# A nanobody against a Roseobacteraceae vancomycin high temperature exclusion protein

The surface covered by the binder comprised the target's N-terminal loop, the end of a helix with the turn that follows it, and a neighbouring stretch running from another helix into a strand. The target was the vancomycin high temperature exclusion protein from Roseobacteraceae, possibly a single domain of it, and the binder was a nanobody (VHH) of 123 residues. All structures and binding outcomes described here came from computation, and none was measured.

Target sequence: MKDAVNHGPVALVLGAAVWQGGRASPSLRRRAGHAAQLWLDGKVRAIVVSGGVGLHPPSEAQVMAAICIEAGVPEGAVFREEQATNTWENIERSRALLERIGAREVVIVTDGYHAPRARMMARRMGLEARSDCPRRDYPLTWGMVKLRLREAMAYLYTWSRGFTG

Starting nanobody sequence: QVKLEESGGGSVQAGGSLRLSCAASGHISSVAVMGWFRQVPGKEREGVARIVLSTGRTWYADSVRDRFTISQDNAKNTVYLQMNSLKLEDTAIYYCTLIQFVNPETADTLFVWGQGTQVTVSS

A model of the two together, with the target as the first chain:
């Protein structure tokens, strides 16, 4: 292998719940931790974390940024988008950050069941998108089946009618 | 310009120990991350351990977490991997790595690989 300046893709991490007391939900922690690993492995050159304030402060982006930095990603490699309230906004509001750092290639980091719709939205906004999602480390439950069915229906709706969050 | 020089590889019986060293030369950022990957021939390389030079924060792959320890000597820009309780499955080529920023405006990074050092664990 040879030394190379990495001009390659940028991770775009989609937010998930922040629990009371500012604690990361398991999903939020997995996503942020995975993105940090991608950077540390040289697979992405920067990380954009996106998500506003949900039921509990602080913003999802702020919590994800802290996780990445604690994992060893330099603060200058982590960019925060803190206003988004849905998947469409995660991508739309992150476009300015992506443009500023010269990236059109994105690696979407979210849960695997959500990735197809997120990729579709990003591509319709003109981004070259793929996904790299954390490994599922929890058993498949009826709740997870419901989430997958809901996401499949949302994917079909988004595909047929244009992008909504 | 950044160069990594690895040493300390070799052969050892299962249950034994080895210590790898990696010295970095050239311009090294205070926020650089150094670490080790390994590769079994025919398989993809995998991360083993990493350390942030400025803070000493570490990570380990699950397969090595309680057996390997990464540490640093910042005065020498050198990291060490102490490998204890070695198993047959630890046999691989071990590569030192360094990651750092080269352009903060674009977030461009430099990812540097060492030449690799063979570690062989026998029964």
């Amino acid at each position: 292998m040879k030394d190379a300046v990495n001009h390659g893709p940028v991770a775009l991490v989609l937010g998930a719940a922040v629990w009371q007391g500012g604690r990361a939900s398991p999903s939020l922690r997995r996503r942020a931790g995975h993105a940090a690993q991608l950077w540390l492995d040289g697979k992405v050159r920067a990380i954009v974390v996106s998500g506003g304030v949900g039921l509990h402060p602080p913003s999802e982006a702020q919590v994800m940024a802290a996780i990445c930095i604690e994992a060893g990603v330099p603060e200058g490699a982590v960019f925060r988008e803190e206003q988004a309230t849905n998947t469409w906004e995660n991508i739309e509001r992150s476009r300015a950050l992506l443009e500023r750092i010269g990236a059109r290639e994105v690696v979407i980091v979210t849960d695997g069941y959500h990735a197809p719709r997120a990729r579709m939205m990003a591509r319709r906004m003109g981004l070259e998108a793929r996904s790299d999602c954390p490994r599922r480390d929890y058993p498949l439950t009826w709740g997870m089946v419901k989430l997958r069915l809901r996401e499949a229906m949302a994917y079909l709706y988004t595909w047929s009618r244009g992008f909504t969050g | 310009q950044v160069k990594l020089e690895e040493s300390g590889g070799g052969s050892v019986q299962a249950g034994g120990s080895l210590r790898l060293s990696c010295a970095a030369s050239g311009h090294i950022s205070s926020v650089a991350v150094m670490g080790w990957f390994r590769q079994v021939p025919g398989k993809e390389r995998e991360g083993v351990a990493r350390i942030v030079l400025s803070t000493g924060r570490t990570w380990y792959a699950d397969s090595v977490r309680d057996r390997f320890t990464i540490s640093q000597d910042n005065a020498k820009n050198t990291v060490y991997l102490q490998m204890n309780s070695l198993k047959l499955e630890d046999t691989a080529i071990y590569y030192c790595t360094l990651i750092q920023f080269v352009n903060p405006e674009t977030a461009d990074t430099l990812f540097v690989w060492g030449q690799g050092t063979q570690v062989t664990v026998s029964s």

Residues are numbered sequentially along each chain, without an antibody numbering scheme. Each candidate carried one mutation in the nanobody and was compared with the baseline, the best design found up to that point.

## CDR1 and the CDR3 contact with target Arg45

The first candidate carried S29F in CDR1, where the serine had no consistent contact with the target. It ranked better and became the baseline. The phenylalanine made no consistent contact either, and elsewhere the nanobody lost the hydrogen bond from Asp108 to target His7, along with the packing of Val112 on target Asp3 and Trp113 on target Met1. These contacts did not explain the gain, though an indirect effect on the shape of CDR1 was possible.

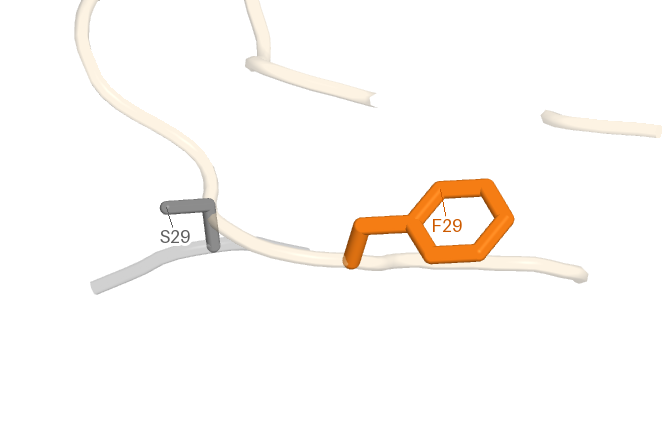
S29F, with the old binder laid onto the new pose and no target residue close enough to draw; in the close-ups the old side chain is gray, the new one orange and target residues blue. Here and below, any dashes link polar atoms that lie close in one sampled model; the description keeps to bonds found in a majority of the models.

D108S replaced a CDR3 aspartate that formed a salt bridge with target Arg45. The predicted effect was negative, and the aspartate was kept. Serine only grazed target Asn6 and Arg45. Nanobody Ala107 gained packing on target Ile101, while Thr109 gained packing on target Trp39 and a hydrogen bond to the Arg45 backbone. These additions apparently did not make up for exchanging a charged partner of the arginine for a short, neutral one.

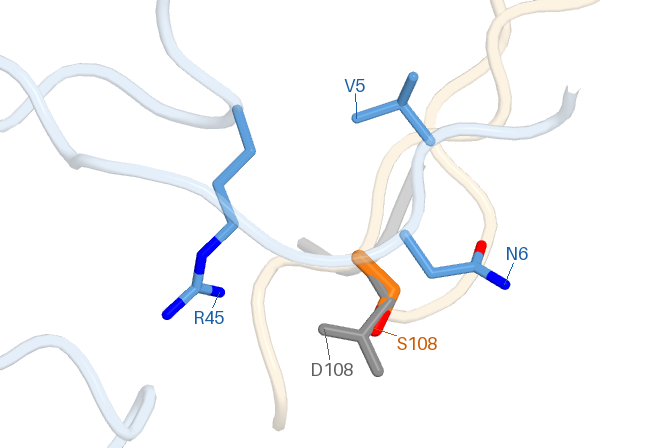
D108S beside target Val5, Asn6 and Arg45.

## CDR2 and CDR3 around target Trp39, Asp41 and Gly72

In CDR2, Arg50 packed against target Leu40 and formed a salt bridge with target Asp41. With R50Q, computed binding went down sharply, and the baseline stood. The variant could not be placed on the target with confidence, so its contacts were unknown. Glutamine is shorter than arginine and uncharged, which suggested that the site depended on a long side chain bringing a positive charge to Asp41.

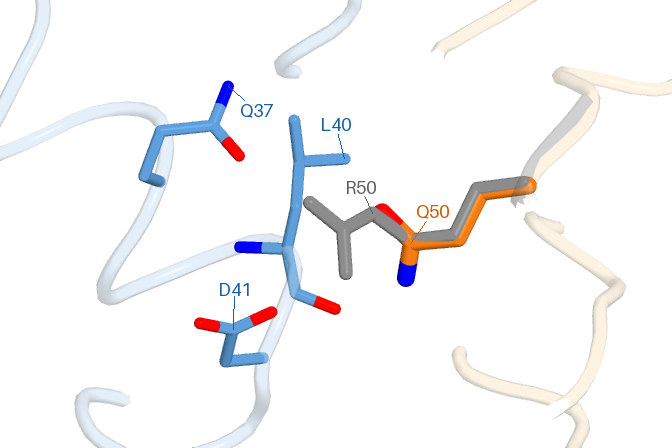
R50Q, with the variant laid onto the earlier design's pose, near target Gln37, Leu40 and Asp41.

The next candidate, V52I, added a methylene group to a CDR2 valine that rested on target Gly72. It came out behind in the prediction and was set aside. Isoleucine kept the Gly72 contact and also reached target Leu40, and nanobody Asp108 recovered its hydrogen bond to target His7, but nanobody Arg57 stopped packing on target Glu70. The extra bulk may have shifted CDR2 at a place where it lay close to the target backbone.

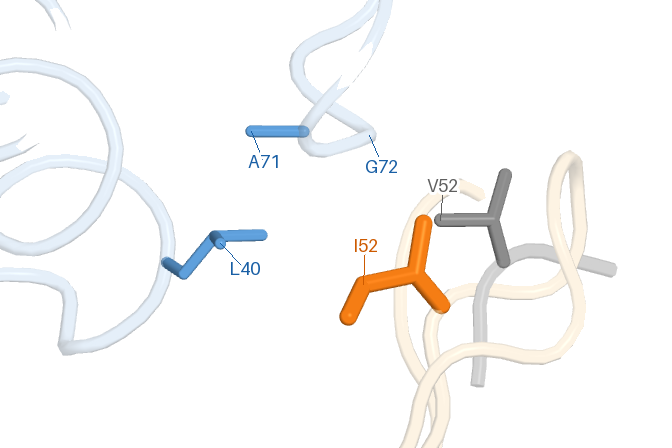
V52I beside target Leu40, Ala71 and Gly72.

Ile99, at the base of CDR3, packed on target Trp39, and I99F put an aromatic ring in its place. The mutation was predicted to destabilize the complex severely and was not retained. No reliable binding arrangement emerged. Although phenylalanine can pack well against tryptophan, its broad, rigid ring probably did not fit the space that the branched isoleucine occupied.

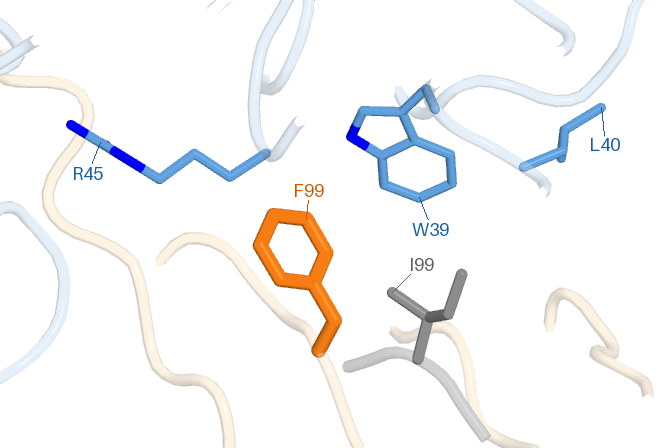
I99F beside target Trp39, Leu40 and Arg45.

V52H returned to the valine on target Gly72, this time introducing a polar ring. This candidate ranked far worse, so valine stayed. The model gave no trustworthy placement of the nanobody. Together with the isoleucine result, this suggested that the position had little room for anything larger than valine, with the polarity of histidine perhaps adding to the cost.

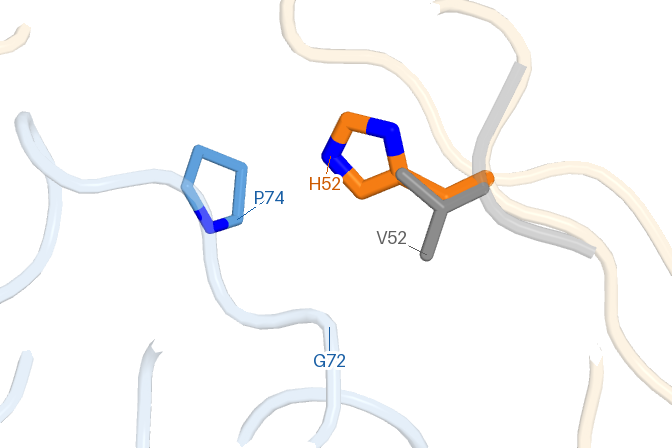
V52H, with the variant laid onto the earlier design's pose, near target Gly72 and Pro74.

## Along the CDR3 loop

F101Y added a hydroxyl to nanobody Phe101, which lay against target Pro74, Gly76 and Ala77. The predicted effect was strongly negative, leaving the baseline unchanged. The geometry of the resulting complex was too uncertain to interpret. Proline, glycine and alanine offer no side-chain hydrogen bonding, so the hydroxyl may have been left without a partner, or may have made the ring too long for the patch.

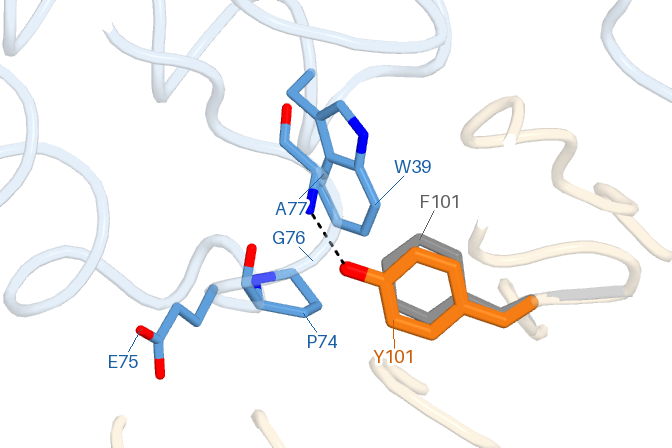
F101Y beside target Trp39, Pro74, Glu75, Gly76 and Ala77.

Further along the loop, P104M replaced a proline that only brushed target Gly76. Computed binding fell steeply, and the candidate was dropped. It had no dependable docked structure, and so marginal an original contact could hardly explain the loss. Proline restricts the backbone, and it may have held CDR3 in a shape that the flexible methionine could not maintain.

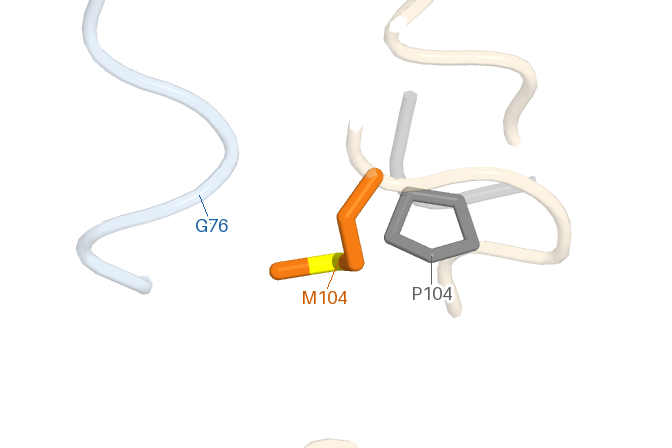
P104M beside target Gly76.

Nanobody Phe111 packed on target Asp41 and Gly42, in the turn after the helix. Its mutation to tyrosine, F111Y, came out far behind in the prediction and was discarded. The variant's position on the target remained unresolved. A ring lying so close to the target backbone probably had no space for an added hydroxyl, and burying that group without a hydrogen bond would also have been costly.

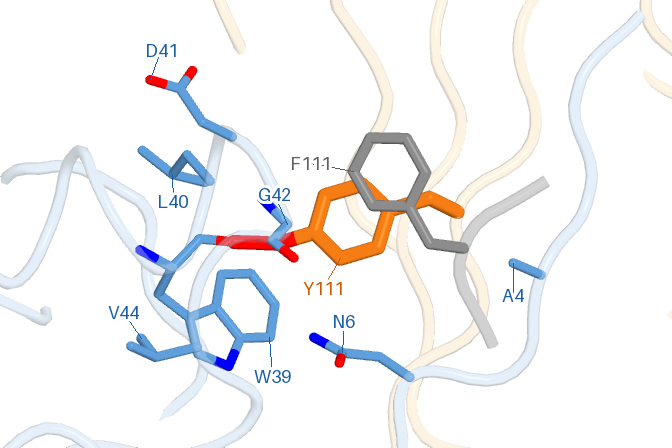
F111Y among target Ala4, Asn6, Trp39, Leu40, Asp41, Gly42 and Val44.

F101L exchanged the ring on target Pro74, Gly76 and Ala77 for a smaller aliphatic side chain. It was predicted to stabilize the complex and joined S29F in the baseline. Leucine kept all three contacts. Nanobody Thr109 now packed on target Trp39 and Arg45 and hydrogen-bonded to the Arg45 backbone, while Trp59 lost its packing on target Gln37 and Asp108 lost its salt bridge to Arg45. The smaller residue may have let CDR3 settle more closely, which would also fit the result with the larger tyrosine. The salt bridge was evidently not essential in this arrangement.

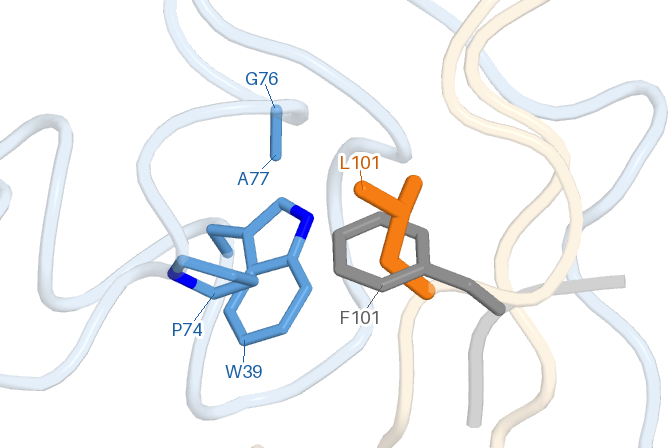
F101L beside target Trp39, Pro74, Gly76 and Ala77.

In the new baseline, nanobody Val112 again packed on target Asp3, and V112D placed a negative charge there. The candidate ranked much worse and was not carried forward. The aspartate made only glancing contact with target Met1, Lys2 and Asp3. Nanobody Leu110 gained packing on target Val5 and Trp113 formed a backbone hydrogen bond with Met1, but Leu101 lost its contact with target Ala77. Repulsion between the two aspartates, combined with the loss of nonpolar packing, was a plausible cause.

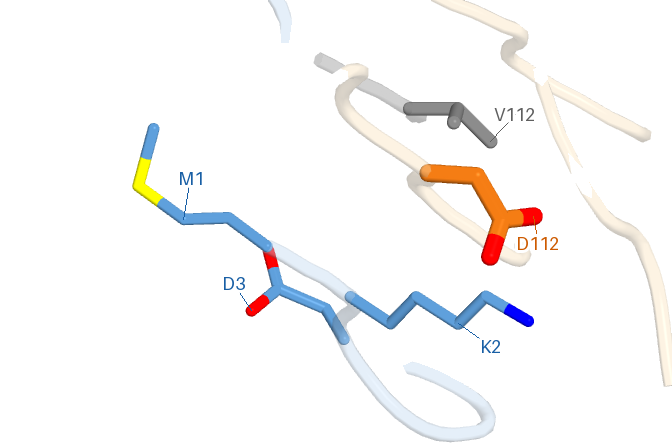
V112D beside target Met1, Lys2 and Asp3.

A107R introduced a long, charged side chain at a CDR3 alanine that packed on target Phe79 and Ile101 and made a backbone hydrogen bond to target Arg45. A large destabilization was predicted, and alanine was retained. No convincing model of the complex was obtained. Arginine was probably too large for a hydrophobic spot suited to a methyl group, and it would have brought a second positive charge close to Arg45.

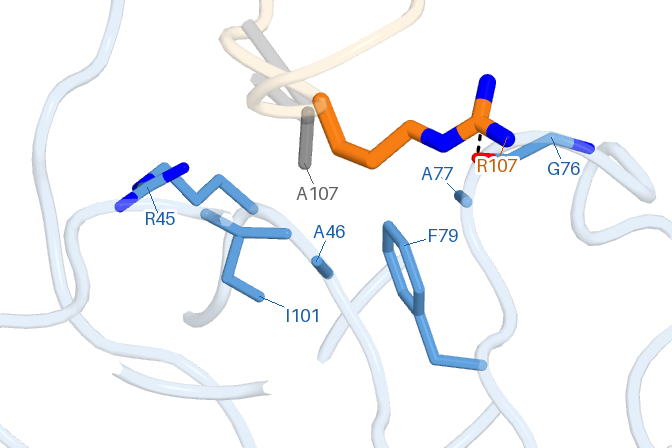
A107R among target Arg45, Ala46, Gly76, Ala77, Phe79 and Ile101.

## The patches at target Pro74, Trp39 and Asp41

In CDR1, V31N substituted a polar amide for a valine that packed on target Pro74. Computed binding went up, and the mutation was added to the baseline. Asparagine packed on the same proline, and no other contact changed, so the contacts offered no explanation. An amide may simply have suited a partly exposed position or the local loop conformation better.

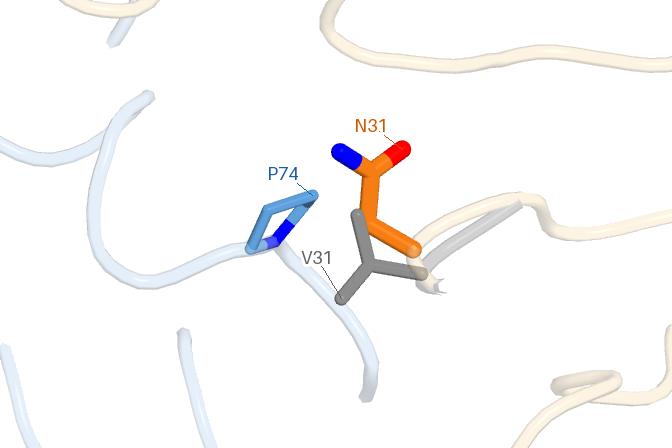
V31N beside target Pro74.

L101I replaced the nanobody leucine on target Pro74, Gly76 and Ala77 with its isomer. This candidate came out behind in the prediction, and leucine remained. Isoleucine touched the same residues. Nanobody Val52 packed on target Gly72, Thr106 reached the target's Ile101 and Asp108 regained its salt bridge with target Arg45, but Thr109 lost its hydrogen bond to the Arg45 backbone. Branching nearer the main chain may have altered how CDR3 sat, implying that shape mattered here as well as size.

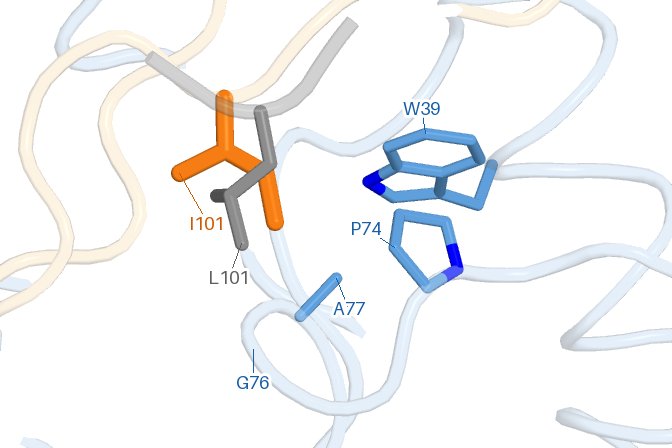
L101I beside target Trp39, Pro74, Gly76 and Ala77.

I99M offered an unbranched, flexible alternative to the nanobody isoleucine on target Trp39. Its predicted effect was large and negative, and it was rejected. Methionine still touched Trp39 and extended to target Gly42, while nanobody Thr109 lost its own packing on the tryptophan. Like phenylalanine, methionine reaches further than isoleucine and lacks its branch near the backbone, so both results pointed to a need for a compact side chain.

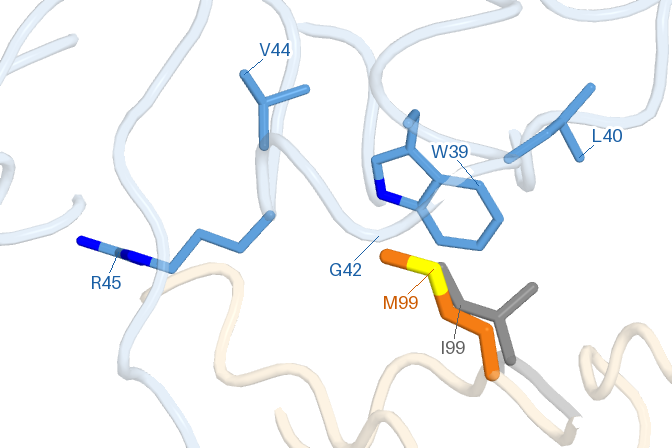
I99M beside target Trp39, Leu40, Gly42, Val44 and Arg45.

R50P replaced the CDR2 arginine, which in this baseline hydrogen-bonded to target Gln37 as well as packing on Leu40 and pairing with Asp41. The candidate ranked far worse, and the baseline was kept. Proline had no lasting contact with the target. Nanobody Trp59 gained packing on target Ala71, while Leu101 lost target Ala77. As with glutamine, the loss of charge and reach was the likely cause, and proline may also have distorted the nanobody's strand.

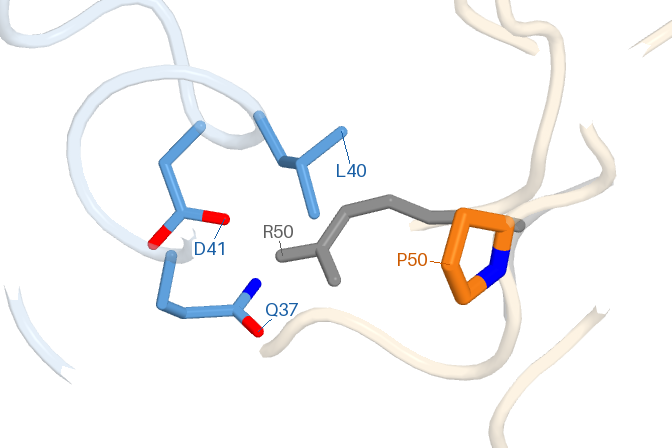
R50P near target Gln37, Leu40 and Asp41.

## The interface as a whole

The best design combined S29F, V31N and F101L. It ranked far better than the starting nanobody, and its interface was predicted with confidence.

Final nanobody sequence: QVKLEESGGGSVQAGGSLRLSCAASGHIFSNAVMGWFRQVPGKEREGVARIVLSTGRTWYADSVRDRFTISQDNAKNTVYLQMNSLKLEDTAIYYCTLIQLVNPETADTLFVWGQGTQVTVSS

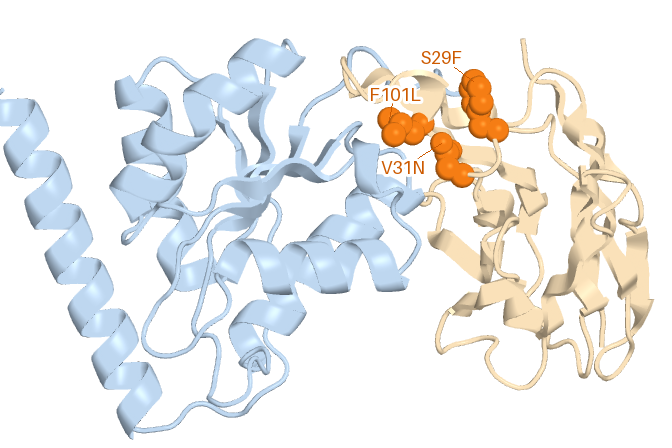
The whole final complex, with the target in pale blue, the binder in pale orange and the side chains that differ from the start as orange spheres.

The predictions favored a binder that gripped the target's helix end and turn with both charge and close nonpolar packing. Nanobody position 50 called for arginine, which reached target Gln37, Leu40 and Asp41. Position 99 favored isoleucine against target Trp39, and position 111 favored phenylalanine against target Val5, Asp41 and Gly42. Leucine at position 101 best matched the target's Pro74, Gly76 and Ala77 patch, and a small alanine at 107 suited target Phe79 and Ile101. Nanobody Thr106 and Thr109 added hydrogen bonds involving the backbone at target Arg45 and Asn6, although neither threonine was mutated.

Around this core, the predictions preferred Phe29 and Asn31 in CDR1, for reasons the contacts did not reveal, and favored keeping the nanobody's Val52, Pro104, Asp108 and Val112. They argued against removing the positive charge at position 50, using larger or longer side chains at 52, 99 or 107, introducing tyrosine at 101 or 111, and placing an acidic residue beside target Asp3. On this surface, a close match of shape and charge was predicted to matter more than additional contacts.